Side-chain variants of a minibinder against a YgaB-like protein

A phenylalanine on a loop stood out in the otherwise largely helical site on the target, a YgaB-like protein from Bacillota. The binder had 73 residues, with two helices joined by a proline-rich loop. All structures and all effects on binding described here were computed, not measured.

Target sequence: MTDFNDVKHVLNYLQSEITRIETVSGTLSSVEREHYQKLTNFDHKELVDIAIEEQSASRQLDTIKQMCLSMSKQIDGMVRQLDRGAGNEIH

Starting binder: MSEREKRELRELVEEFNRLNREAFATPPAPPPPRLPEAGSPQDQVEELSRAAERQARAWVERGRRIEEFVERS

Predicted complex (target, then binder):
Amino acid sequence: MTDFNDVKHVLNYLQSEITRIETVSGTLSSVEREHYQKLTNFDHKELVDIAIEEQSASRQLDTIKQMCLSMSKQIDGMVRQLDRGAGNEIH
Amino acid sequence: MSEREKRELRELVEEFNRLNREAFATPPAPPPPRLPEAGSPQDQVEELSRAAERQARAWVERGRRIEEFVERS
Repeated sequence: MTDFNDVKHVLNYLQSEITRIETVSGTLSSVEREHYQKLTNFDHKELVDIAIEEQSASRQLDTIKQMCLSMSKQIDGMVRQLDRGAGNEIH
Repeated sequence: MSEREKRELRELVEEFNRLNREAFATPPAPPPPRLPEAGSPQDQVEELSRAAERQARAWVERGRRIEEFVERS
């Protein structure tokens, strides 16, 4: 039973999940910025309060997107290290 | 609040709901067994997934609040 294949399978799964989370986060962040402008145009306090929440959410989603990009690089490095160990590469 | 403004707010909420359905239309695959000792990458991805899900729930709740505001107005 080869542990390399199991570990590599898990890392590839994580890359797929990171891509999905990044895409969702970027899309929602962009839409919330657009809706902020629409909500504030009504000049009602409750709608302005909601718009402020959307602005905060957009910033948090941008952060999630950046963390996804950072994790993707980290996981890619792990996969490359596994391939180097399995490949018996030197020099 | 004018009927035009009510329609615009309802359309905005409908757009929220549609985009949320599209963004999460494919559920994530079941996670594989955890990596031994190196669970840190798996834990971090799970945290990011939960954070994104919290924002999606907050998104739906904001839509509900807008609809309630329109009904009161």

Each step introduced mutations into the parent sequence, meaning the best binder up to that point. Mutations were carried forward only where stated.

Step 1. F16S replaced a first-helix ring lying against target H35, and S49A trimmed a second-helix serine beside target I21. Set against the parent sequence, the variant was predicted to be an equivalent binder. The new serine hydrogen-bonded to target H35 and the alanine still met I21, suggesting that neither original side chain was essential.

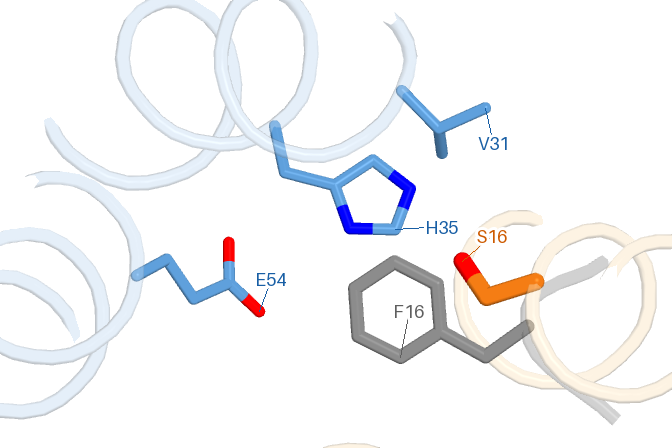
F16S near target V31, H35 and E54, with the old side chain gray, the new one orange and target residues blue. Only one of the repeated predictions is pictured each time, with dashes for its possible hydrogen bonds; the text goes by what most predictions agree on, which may be fewer bonds.

Step 2. W59L exchanged a second-helix tryptophan that rested on target L28 and E32. Modelled in complex with the target, the variant was seemingly a stronger binder, and it became the parent sequence. Leucine retained only the E32 contact, while binder E8 and V45 reached target F42 and M71, respectively. Removing the bulky ring may have let the helices settle more favorably.

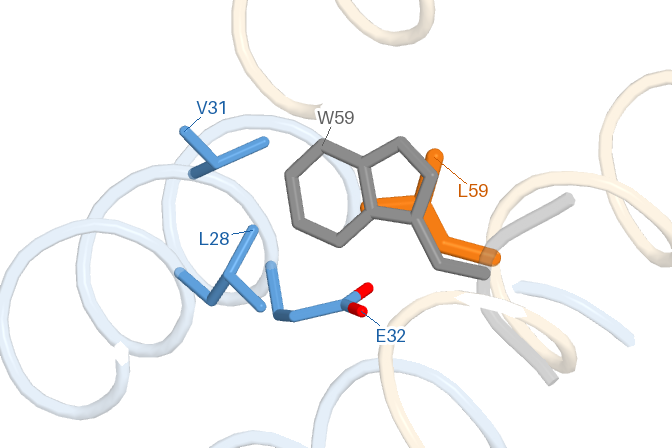
W59L with target L28, V31 and E32.

Step 3. Q42E and F69L altered opposite ends of the second helix, where glutamine touched target L14 and phenylalanine touched target H44, E46 and L47. When both were introduced, the computed verdict for binding was no change. Glutamate added target V10, whereas leucine gave up H44; these small shifts may have been unimportant or may have cancelled.

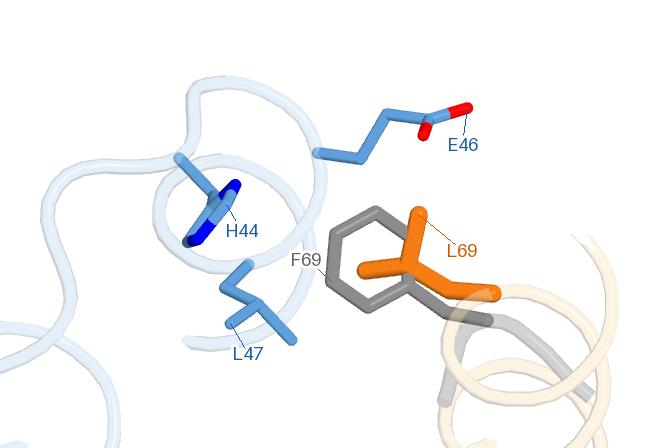
F69L with target H44, E46 and L47.

Step 4. P41I and L59E changed second-helix residues adjoining target M78 and E32, respectively. In the prediction, they rendered the binder no more or less sticky. Isoleucine extended to target I75, but the glutamate lay near the like charges of target E32 and E54. Added nonpolar contact possibly offset the repulsion.

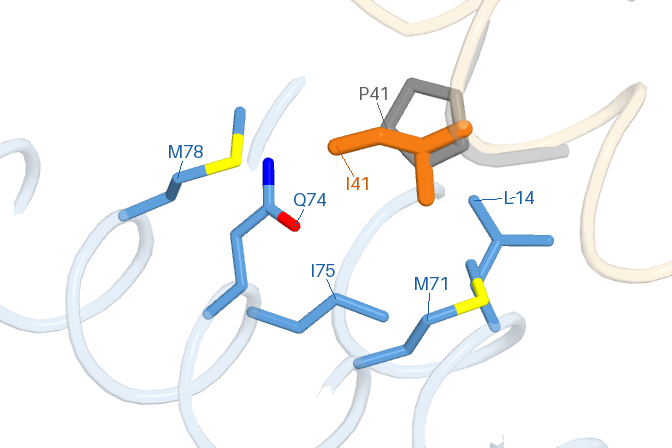
P41I with target L14, M71, Q74, I75 and M78.

Step 5. Q42L and Q55Y replaced two second-helix glutamines, the former against target L14, the latter against target A57 and L61 and hydrogen-bonded to Q60. The variant was predicted to bind as well as the parent sequence. Leucine added target Y13, and tyrosine traded the hydrogen bond for packing against target Q60 and I64. Contacts lost elsewhere, with target C68, M71 and M78, may have balanced these additions.

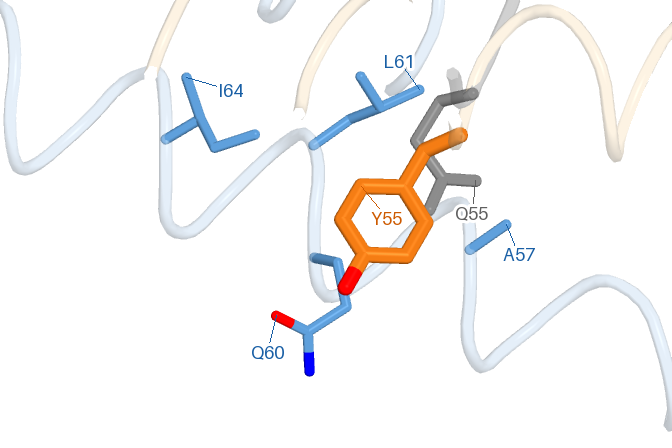
Q55Y with target A57, Q60, L61 and I64.

Step 6. N20L substituted a first-helix asparagine that lay against target L28. In the modelled complex, the variant appeared to be a weaker binder. Leucine reached no new partner, and binder L48 and V45 parted from target I64 and M71, respectively. The local contact did not explain the result, although the distant losses hinted at a shifted fit.

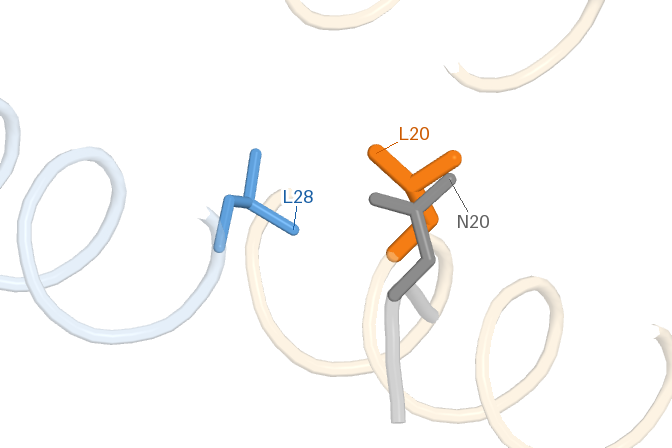
N20L with target L28.

Step 7. F16R replaced the first-helix ring touching target V31, E34 and H35, and P28W replaced a loop proline beside target R20. With both introduced, the computed verdict for binding was impairment. This came despite salt bridges from the arginine to target E32 and E54 and a new tryptophan contact with target E17. Stripping water from a charge, or losing proline's rigidity, may have cost more than these contacts returned.

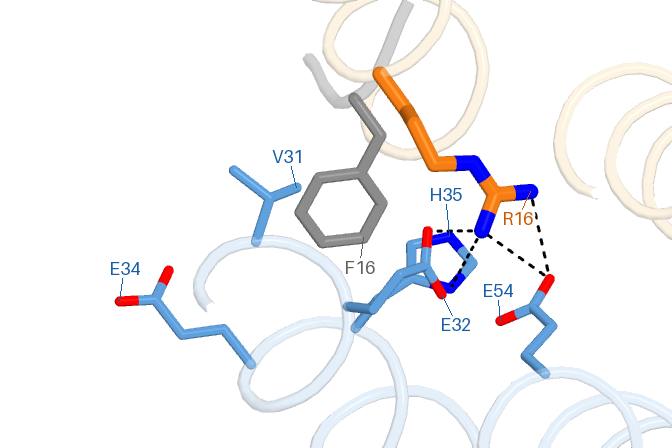
F16R with target V31, E32, E34, H35 and E54.

Step 8. Q55Y, at the glutamine bonded to target Q60, was paired with R62K, at a second-helix arginine that bridged target E32 and E54 and lay along I50 and E53. Together they left predicted affinity about the same. Tyrosine packed as in step 5, while lysine touched only target E54 and formed neither salt bridge. Those bridges were apparently dispensable, unless the tyrosine compensated.

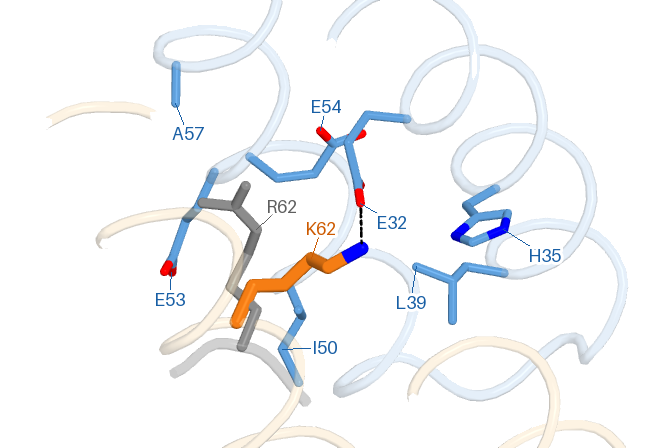
R62K with target E32, I50, E53 and E54.

Step 9. E5D and A23G shortened first-helix residues that met target F42 and T27, respectively. Compared with the parent sequence, the variant was predicted to be a weaker binder. Aspartate stayed against F42, but glycine only grazed target R20 and V24, and the adjacent binder loop lost contacts with target Y13 and R20. Loss of the helix-favoring alanine was a plausible cause, though it was not tested alone.

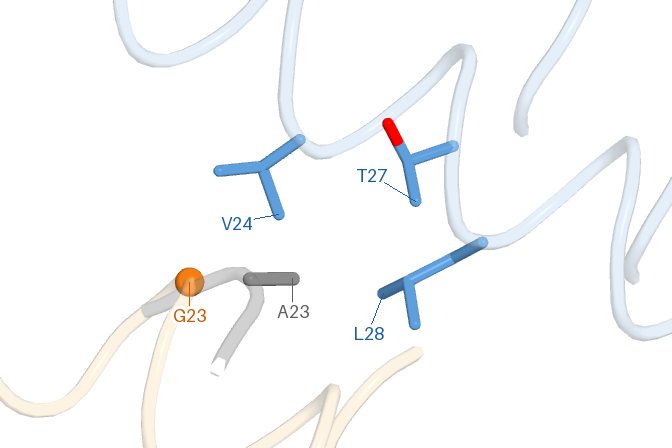
A23G with target V24, T27 and L28.

Step 10. P41N changed the second-helix proline on target M78, and F69L again replaced the ring on target H44, E46 and L47. Modelled with the target, the variant seemed a stronger binder, and both mutations entered the parent sequence. Each position kept its partners, while in the binder loop L35 gained target T2 and D6, and E37 gained T2. As F69L had brought no gain in step 3, removing the proline may have helped the loop settle, but neither mutation was isolated.

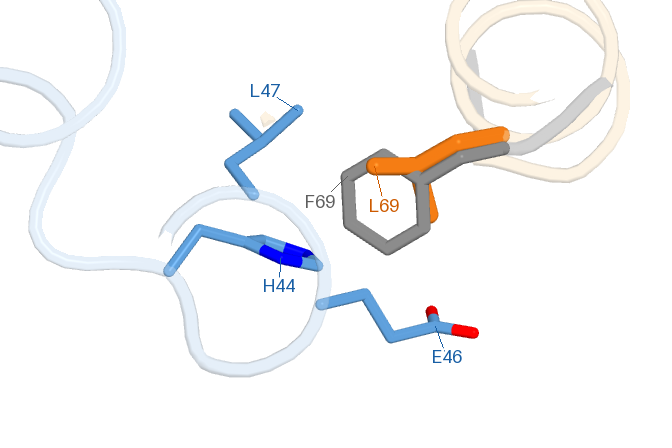
F69L beside target H44, E46 and L47.

Step 11. F16D replaced the first-helix ring on target V31 and H35, and I66R replaced a second-helix isoleucine nestled among target L39, L47 and I50. On their introduction, the prediction was for impaired binding. Aspartate hydrogen-bonded to target H35 but left V31; arginine paired with target E54 but left L47. Placing charges against these largely nonpolar surfaces was a likely reason, with either mutation possibly responsible.

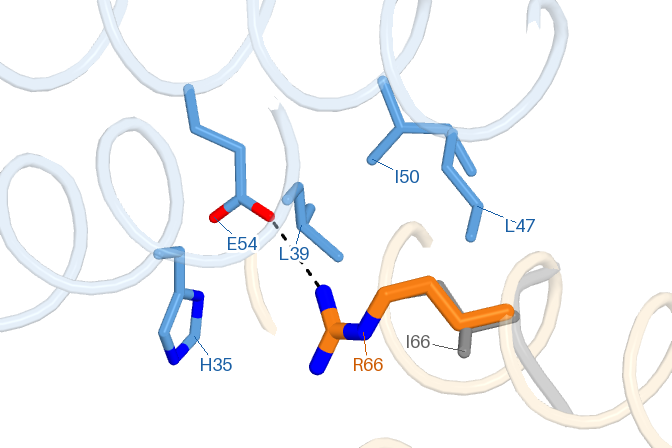
I66R with target H35, L39, L47, I50 and E54.

Step 12. E8I altered a first-helix glutamate next to target F42, and P32L a loop proline against target H9, V10 and Y13. The pair made the modelled binder neither more nor less adherent. Isoleucine kept F42, and leucine kept V10 and Y13 but not H9. The added hydrophobicity found no new partner, which may explain the lack of effect.

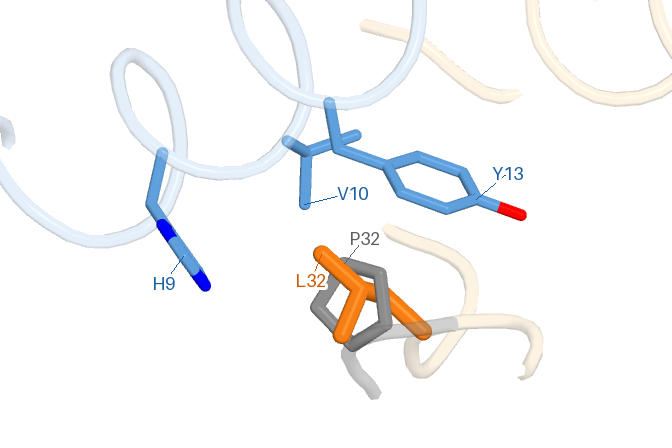
P32L with target H9, V10 and Y13.

Step 13. L9W and N20L changed the first helix, where leucine sat against target F42 and L47 and asparagine against target L28. Relative to the parent sequence, the variant was predicted to be a far weaker binder. Tryptophan abandoned both partners for target H35, K38 and L39, and binder L20 scarcely reached L28. N20L alone had done less harm in an earlier parent sequence, suggesting that an oversized ring at position 9 added to the damage.

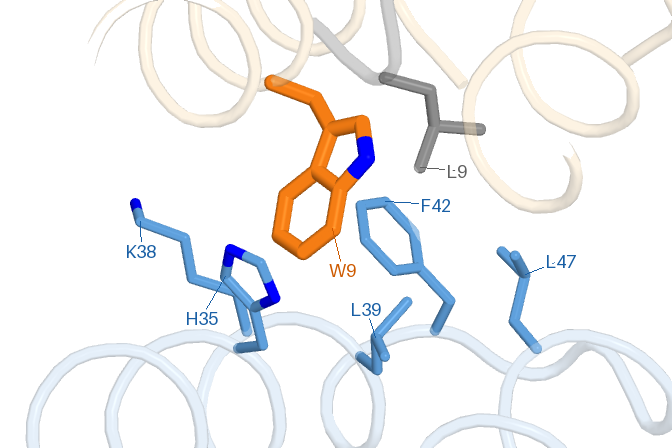
L9W with target H35, K38, L39, F42 and L47.

Step 14. L19R replaced a first-helix leucine on target V31, and A56G a second-helix alanine in marginal contact with target L28. In complex with the target, the variant was modelled as a stronger binder, and it became the parent sequence. Arginine preserved the V31 contact and added a salt bridge to target E34, while glycine remained peripheral. The positive charge probably helped, particularly as target E34 also lay near the acidic binder E15, but a contribution from A56G could not be excluded.

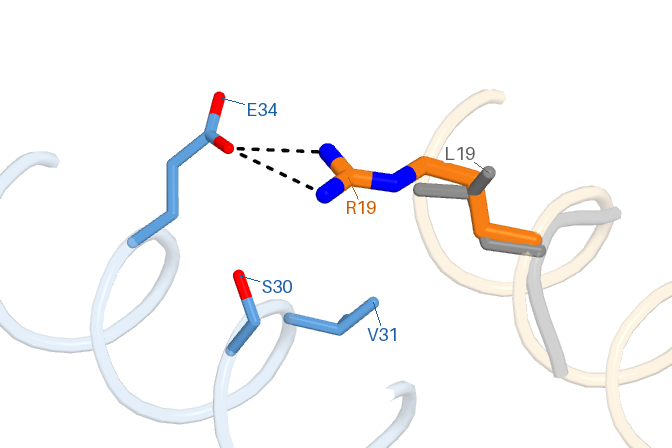
L19R with target S30, V31 and E34.

Step 15. E5A truncated the first-helix glutamate on target F42, and R65K exchanged a second-helix arginine that touched target I50 and paired with E53. With these in place, the computed verdict was unchanged binding. Alanine still met F42, and lysine held the salt bridge without touching I50. The retained interactions apparently sufficed.

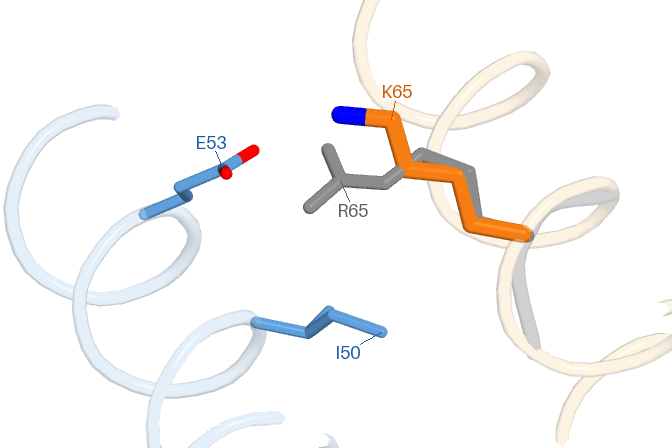
R65K with target I50 and E53.

Step 16. R19K altered the first-helix arginine engaging target V31 and E34, and N41Y the second-helix asparagine beside target I75. They left the binder's predicted hold on the target much as before. Lysine reproduced both arginine interactions, and tyrosine spread across target M71, Q74, I75 and M78, hydrogen-bonding to Q74. The contacts did not explain why this broader coverage brought no benefit.

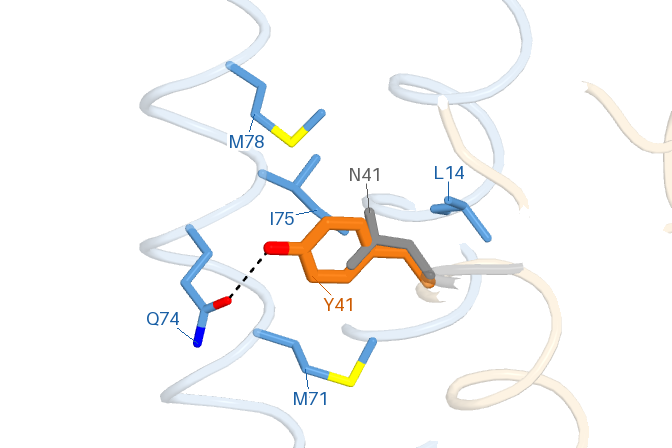
N41Y with target L14, M71, Q74, I75 and M78.

Step 17. V45A and R62Y replaced, in the second helix, a valine among target L14, I18 and M71 and the arginine bridging target E32 and E54. Set against the parent sequence, the variant was predicted to bind more weakly. Alanine retained only M71; tyrosine stayed along target I50, E53 and E54 but exchanged the salt bridges for a hydrogen bond to the E53 backbone. Because losing those bridges had been tolerated in step 8, lost valine packing seemed the likelier cause, although the tyrosine may also have fitted poorly.

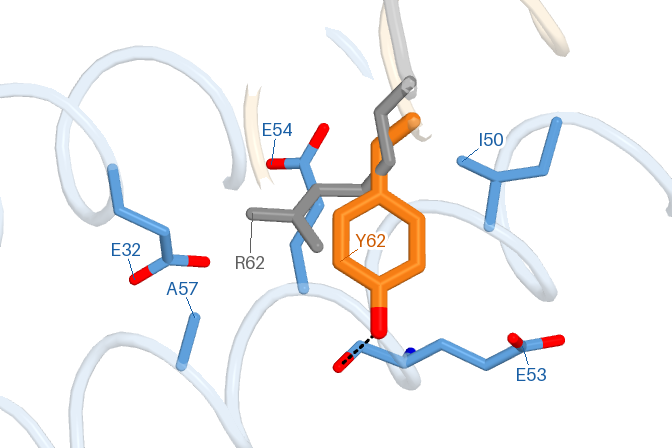
R62Y with target E32, I50, E53, E54 and A57.

Step 18. F16Y added a hydroxyl to the first-helix ring lying on target V31, E34 and H35. Modelled in the complex, the variant was seemingly no different as a binder. Tyrosine kept these contacts and hydrogen-bonded to E34, perhaps merely replacing a bond to water.

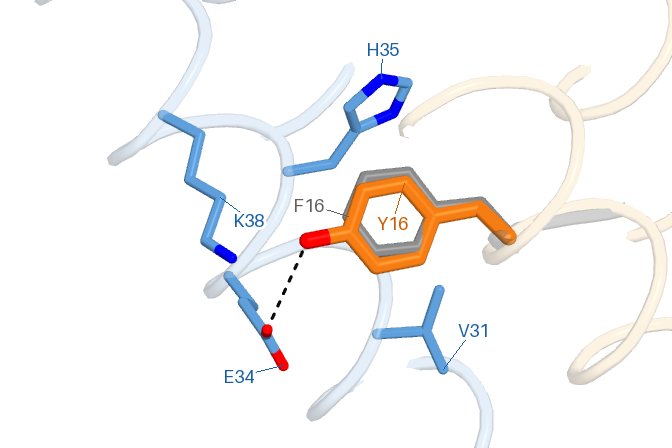
F16Y with target V31, E34, H35 and K38.

The best design overall was that of step 14, which carried L19R, P41N, A56G, W59L and F69L. It was predicted to bind far better than the starting design, and its interface was modelled with confidence.

Final binder: MSEREKRELRELVEEFNRRNREAFATPPAPPPPRLPEAGSNQDQVEELSRAAERQGRALVERGRRIEELVERS

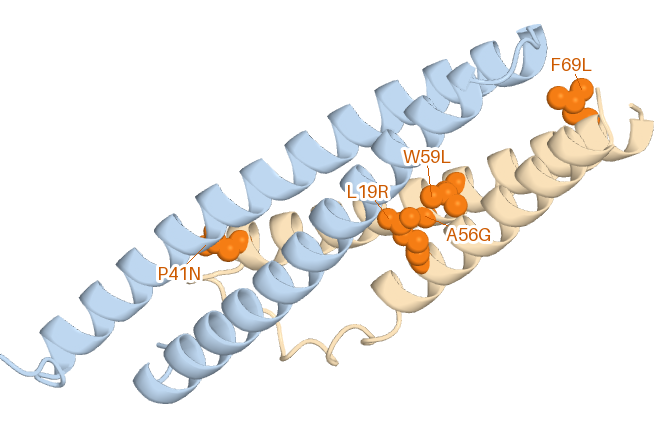
The final complex, with the target pale blue, the binder pale orange and side chains differing from the start as orange spheres.

Overall, the predictions favored medium-sized aliphatic side chains on the target's nonpolar patches: binder L9 on target F42 and L47, binder V45 on target L14, I18 and M71, and binder I66 on target L39, L47 and I50. They also favored a long, positively charged side chain at binder position 19, spanning target V31 and E34, and alanine over glycine at 23. These preferences were inferred from paired mutations, as was the benefit of asparagine at 41 together with leucine at 69. Single mutations directly supported leucine over tryptophan at 59 and asparagine over leucine at 20.

Binder position 16 accepted uncharged residues from serine to tyrosine, and lysine could stand in for arginine at 19, 62 and 65, opposite the target's glutamates. Extra contacts alone were no guarantee of better predicted binding. The predictions disfavored variants with a bulky ring at 9, leucine at 20, glycine at 23, a charge at 16 combined with tryptophan at 28 or arginine at 66, or alanine at 45 combined with tyrosine at 62.